# Designing a minibinder against a HigB family toxin

The target was a type II toxin-antitoxin system HigB family toxin from Cyanobacteriota.

Target sequence: MHLITRPRLLEDAEGFPKDIQKEVRAWCSVVKKAEWQCLDDIRSTYSRSVDKVGNFLVFNIKTCRLIVGFNYESQTLYYKYFLTHDEYDQEEWKNDPYFKKVEKE

Starting binder sequence: MEGLLRELKRLVKEVLDEEDVEHFMNFQKRKFAEFEQKMQQNKGNKKMRRKILNDFAWELYNNLLLSITPDQKEQKKKFAKFVKKVRSL

In silico complex, binder last:
Amino acid sequence: MHLITRPRLLEDAEGFPKDIQKEVRAWCSVVKKAEWQCLDDIRSTYSRSVDKVGNFLVFNIKTCRLIVGFNYESQTLYYKYFLTHDEYDQEEWKNDPYFKKVEKE
Amino acid sequence: MEGLLRELKRLVKEVLDEEDVEHFMNFQKRKFAEFEQKMQQNKGNKKMRRKILNDFAWELYNNLLLSITPDQKEQKKKFAKFVKKVRSL
Repeated sequence: MHLITRPRLLEDAEGFPKDIQKEVRAWCSVVKKAEWQCLDDIRSTYSRSVDKVGNFLVFNIKTCRLIVGFNYESQTLYYKYFLTHDEYDQEEWKNDPYFKKVEKE
Repeated sequence: MEGLLRELKRLVKEVLDEEDVEHFMNFQKRKFAEFEQKMQQNKGNKKMRRKILNDFAWELYNNLLLSITPDQKEQKKKFAKFVKKVRSL
């Protein structure tokens, strides 16, 4: 699948310990080769380390949470947030307009 | 239609790298072509044409919102303005 944007994710990860940076790079490599069509496909690789919350997918990256949007038709993941456990529990990321769904005309 | 795709490309170039722009635009070009075909197939059916337009505009806006970070409020306004133009088709 294509990741929008891999450079931004890697840049944000630079503020974290090197073991977390390594896990982010490993995650990017898996995504690049993957052709996921649903959550069950993703769970074949990530098991309980991925879940769907609202319109987002949440991956466990050690103690951090990687939050992405998805479009299976375009084979695209969209990097939204890379958060510590405490930041994730504050739920500020749920204020994202895409999480709440865009109003239709 | 080429004018709208050219404008869309300009907008996404403001937030995406060249490879990501190409990937995004290749998908959106296909979706625009599908939209035009559905509209042509439904000439004279106002109810169906409204549904086709609303579904297309909604999907386009969601893909645009996915491409930005939450703090890019000016870019969100530009995307909303572009989608309003699409809704007037």

Every structure and every effect on binding described here came from computation, not experiment.

## Helices 2 and 3 and a neighboring loop

Design 1 combined D17->M and H23->S in the binder. Loop residue D17 had grazed target P7, while H23, in helix 2, had rested against target H2 and hydrogen-bonded to T76 and the S74 backbone. The predicted result was a setback. The binder could not be placed reliably, perhaps because serine was too short to replace histidine, though neither swap was tested alone.

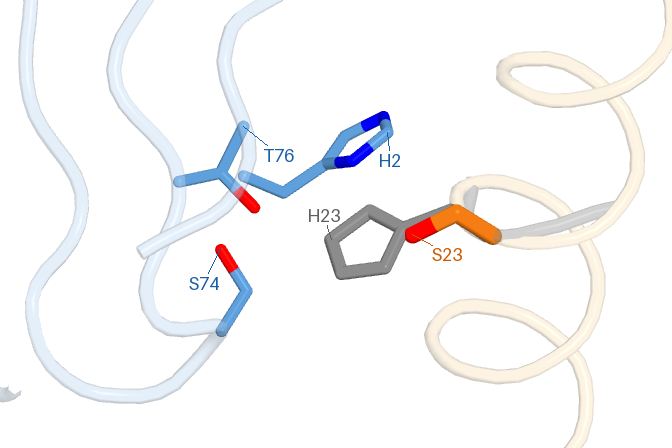
H23->S, with the old side chain in gray, the new one in orange, and target H2, S74 and T76 in blue. Each close-up shows one of several predicted models, with close polar atoms joined by dashes; the text goes by what most predictions agree on, which may be fewer bonds.

Design 2 made D55->T in helix 3, where the aspartate had brushed target K104. Set against the current lead, still the starting binder, its predicted binding was indistinguishable. Threonine made no lasting contact, suggesting that the charge had mattered little.

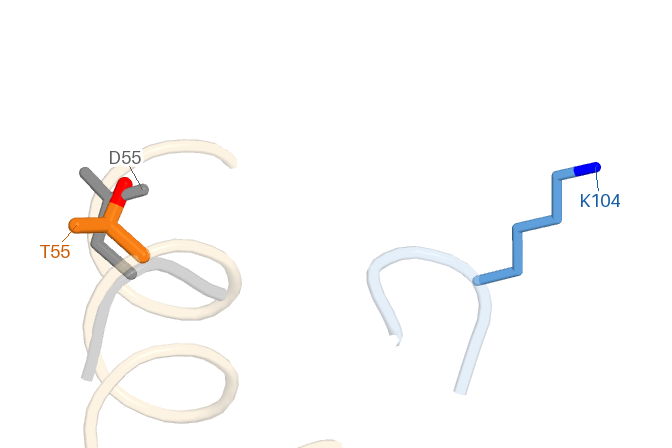
D55->T beside target K104.

Design 3 paired L16->A with K31->M. Loop residue L16 had lightly touched target I4 and T5, and K31, in helix 2, had formed a salt bridge with target E73. The modelled interface was much less stable, and no dependable pose emerged. Losing the salt bridge or the leucine's bulk could have been responsible.

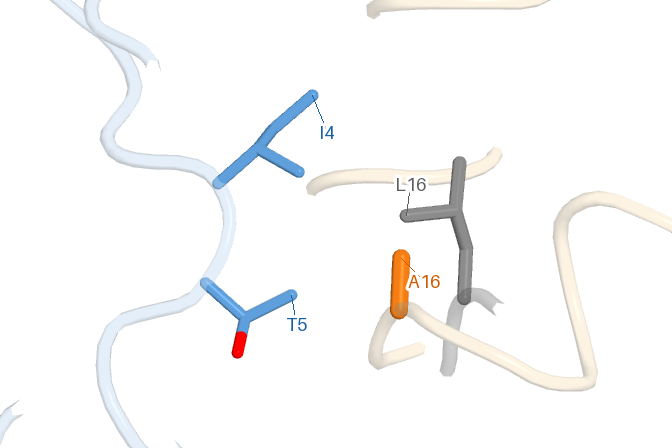
L16->A beside target I4 and T5.

Design 4 made F27->S in helix 2, replacing a ring that had lain against target E73 and S74. With this swap, binding was predicted to weaken sharply. The binder's placement became uncertain, probably because a small polar side chain could not cover the same surface.

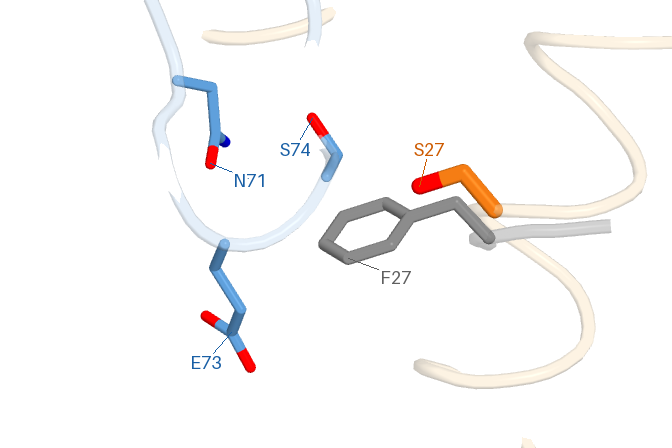
F27->S with target N71, E73 and S74.

Design 5 made R30->K in helix 2, where arginine had just reached target E73. Predicted affinity held steady. Lysine kept the charge but found no regular partner, consistent with a peripheral position.

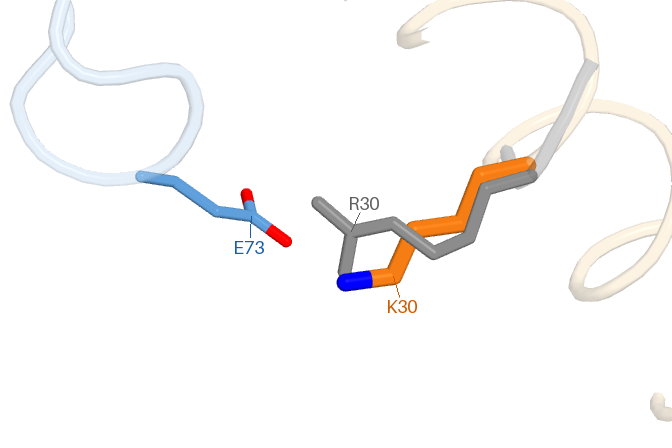
R30->K beside target E73.

Design 6 made W58->F in helix 3, where tryptophan had leaned on target K104. In prediction, this was a neutral change. Phenylalanine met target E103 and K104, and binder R30 gained a salt bridge to target E73. The smaller ring apparently sufficed, but it was not carried forward.

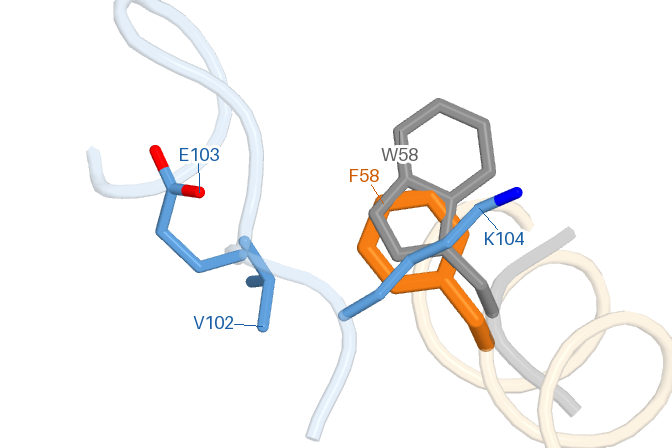
W58->F with target V102, E103 and K104.

## Across helices 2, 3 and 4

Design 7 joined L66->K in helix 3 with K76->L in helix 4. L66 had nestled against target G69, Y78 and Y98, and K76 against target P97. Compared with the current lead, its computed binding was inferior, with no reliable pose. Burying a charge between tyrosines was a plausible cause, although K76->L may have contributed.

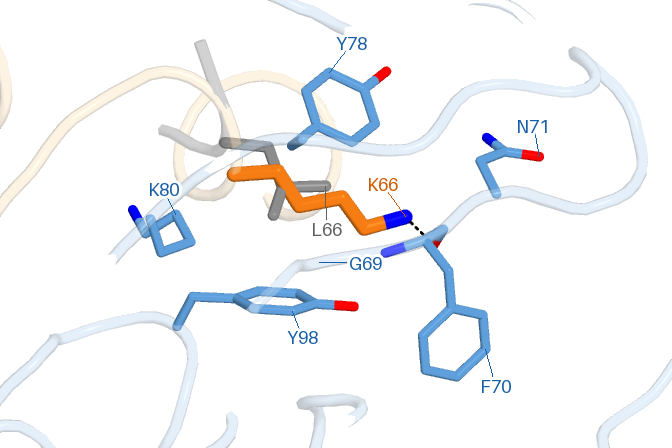
L66->K among target G69, Y78, K80 and Y98.

Design 8 made R87->N in helix 4, where arginine had skimmed target E103. The modelled interface was about as stable as before. Asparagine had no persistent target contact, so the original one seemed dispensable.

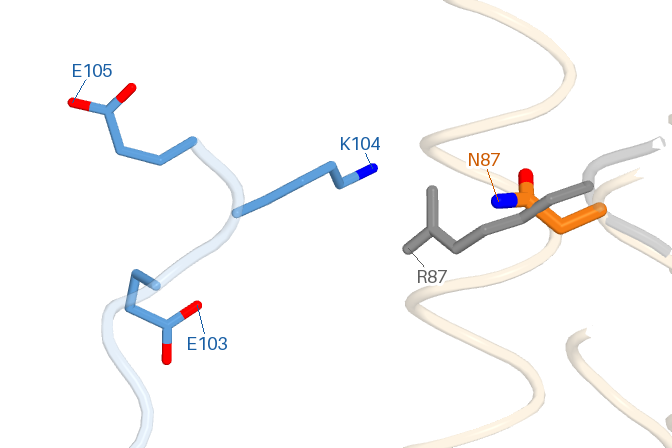
R87->N near target E103, K104 and E105.

Design 9 made F27->E, again replacing the helix 2 ring that had covered target E73 and S74. With glutamate there, binding was expected to weaken greatly, and no convincing arrangement was found. As with serine, lost packing was the likely cause, possibly compounded by repulsion from target E73.

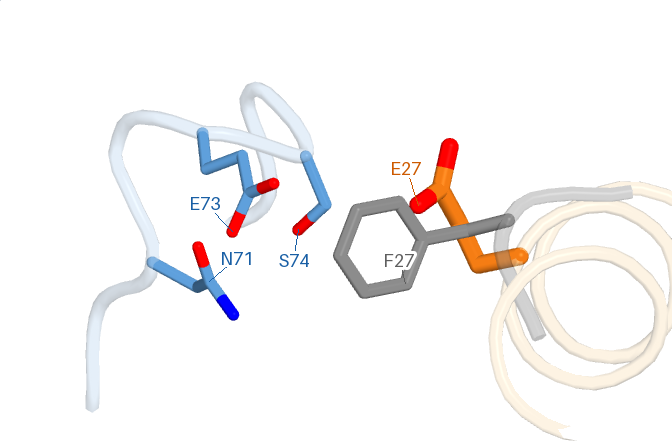
F27->E with target N71, E73 and S74.

## The loop after helix 3

Design 10 made P70->A in the loop, where proline had sat against target Y81. Predicted affinity rose substantially, and this design became the current lead. A70 formed a backbone hydrogen bond to target Y81, binder L66 formed one to target K80, and binder Y61 and L65 settled against target K101. Unlike proline, alanine has a backbone NH and no constraining ring, which probably let the loop fit better.

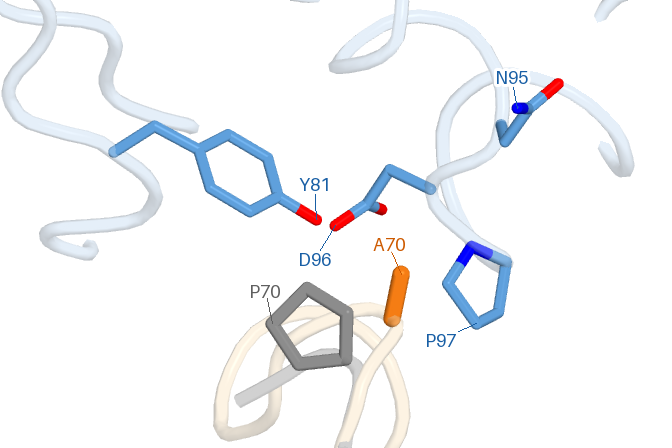
P70->A with target Y81, N95, D96 and P97.

Design 11 added W58->N and I68->W to the new lead. There, W58 had contacted target K101, and loop residue I68 had made a backbone hydrogen bond to target K80. The predicted effect was neutral, and neither swap was kept. N58 lost steady contact, while W68 preserved the bond and reached target P97. Binder T69 shifted from target K80 to R8, and binder L65 and L66 lost their newly gained contacts. Gains and losses may have cancelled.

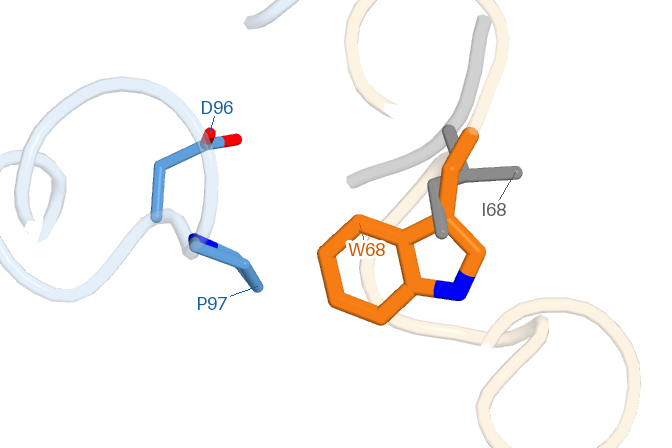
I68->W beside target D96 and P97.

Design 12 combined E19->P in helix 2 with I68->R. E19 had rested on target H2, and the I68 backbone had bonded to target K80. Against the current lead, predicted binding was far inferior. R68 kept the bond, but P19 had no steady contact, and the gains at binder Y61, L65 and L66 vanished. Binder D55 and W58 engaged target K104. Either a proline in the helix or the added charge could have been at fault.

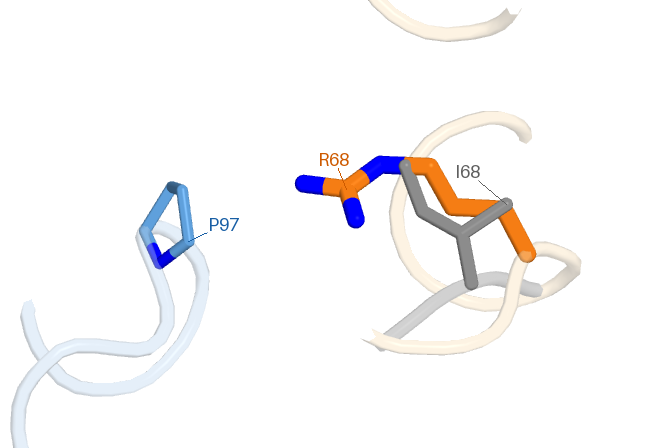
I68->R beside target P97.

Design 13 made I68->R alone, at the same backbone link to target K80. The modelled interface was much less stable, so this swap did harm even without E19->P. R68 lost the hydrogen bond and lay near the positive K80, suggesting repulsion. Binder N62 and L65 left target Y98, and binder Y61 left target K101. New contacts from binder W58 and E59 to target K104 did not compensate.

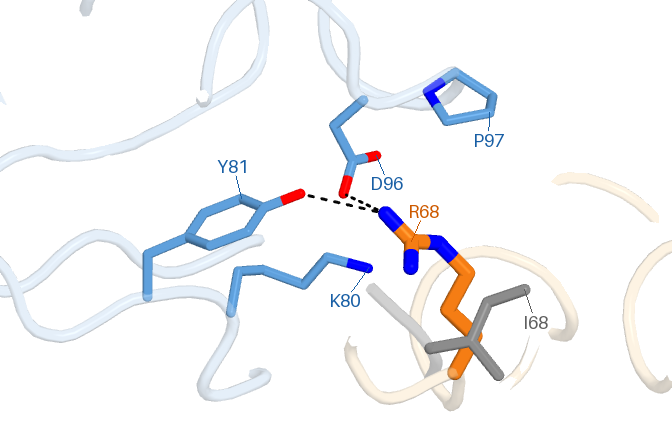
I68->R with target K80, Y81, D96 and P97.

## The end of helix 3 and the face of helix 2

Design 14 made L66->W. Leucine had fitted against target G69, Y78 and Y98, with its backbone bonded to K80. With tryptophan, binding was predicted to weaken. W66 touched all of these and target F56, and binder D55 and W58 reached target K104. However, binder Y61, N62 and L65 lost contacts with target K101, Y98 and K80, respectively. The larger ring probably displaced its neighbors.

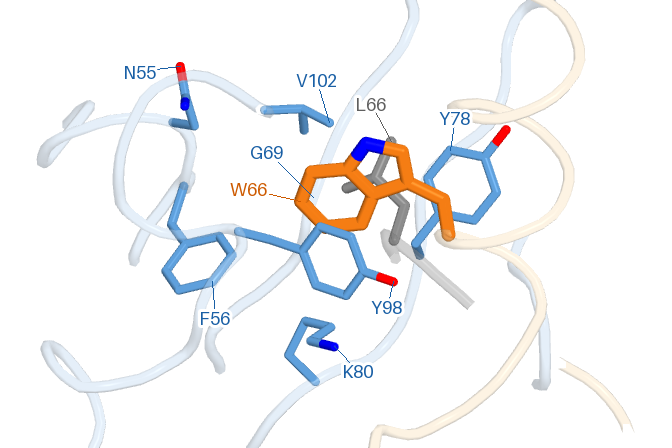
L66->W among target F56, G69, Y78, K80 and Y98.

Design 15 paired F27->L with A70->T. F27 had covered target E73 and S74, and the A70 backbone had bonded to target Y81. Predicted affinity fell steeply, leaving no trustworthy pose. The earlier F27 swaps made the missing ring a suspect, but branched threonine might also have disturbed the loop.

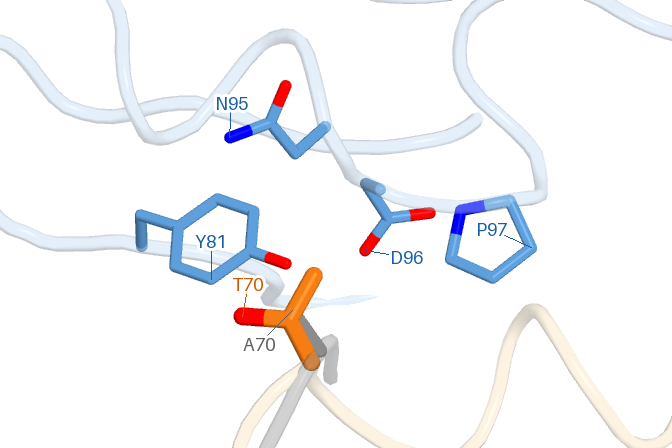
A70->T with target Y81, N95, D96 and P97.

Design 16 combined L65->Y and S67->A in helix 3. L65 had touched target P97, Y98 and K101 and made a backbone hydrogen bond to K80, while S67 had grazed target Y78. The prediction was an improvement, and both swaps were kept. Y65 retained the bond and the Y98 contact, and both lay against and hydrogen-bonded to target D96. A67 only brushed target I4, R8 and Y78. Binder T69 gained target R8, whereas binder Y61 lost target K101, and binder L66 lost target G69 and its bond to K80. Tyrosine's hydroxyl offered a plausible explanation, but neither swap was isolated.

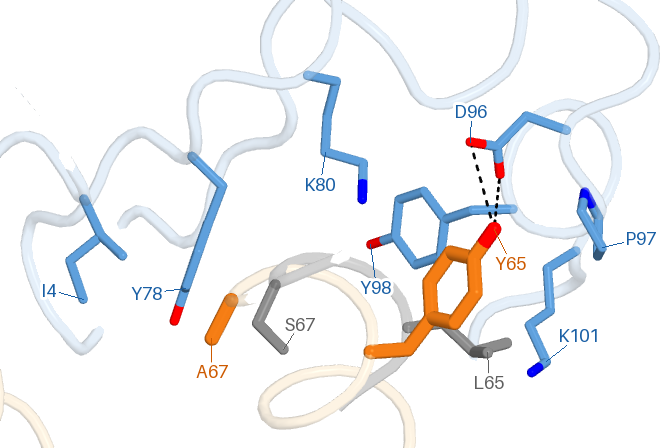
L65->Y and S67->A with target I4, Y78, K80, D96 and Y98.

## The whole interface

Design 16 was the best overall. It carried L65->Y, S67->A and P70->A, and was predicted to bind far better than the starting binder, with a confidently modelled interface.

Final binder sequence: MEGLLRELKRLVKEVLDEEDVEHFMNFQKRKFAEFEQKMQQNKGNKKMRRKILNDFAWELYNNLYLAITADQKEQKKKFAKFVKKVRSL

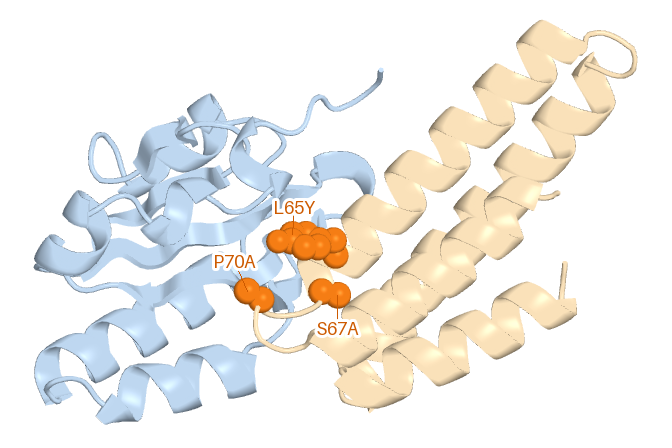
The final complex, with the target in pale blue, the binder in pale orange, and side chains that differ from the start as orange spheres.

On binder helix 2, the predictions favored an aromatic F27 against target E73 and S74. They also supported keeping the hydrogen-bonding H23 and the positive K31, though only through paired swaps. Binder D20 and N63 hydrogen-bonded to target H2 and N71, respectively, but were never varied.

Around the end of binder helix 3, they favored a medium-sized hydrophobic L66 against target Y78 and Y98, and Y65 reaching target D96, accompanied by binder A67. In the following loop, they favored an uncharged residue at 68, with its backbone bonded to target K80, and alanine over proline at 70. Binder positions 30, 55, 58 and 87 tolerated the swaps tried. The changes to avoid, by these predictions, were removing the ring at 27, adding bulk or probably charge at 66, and placing arginine at 68.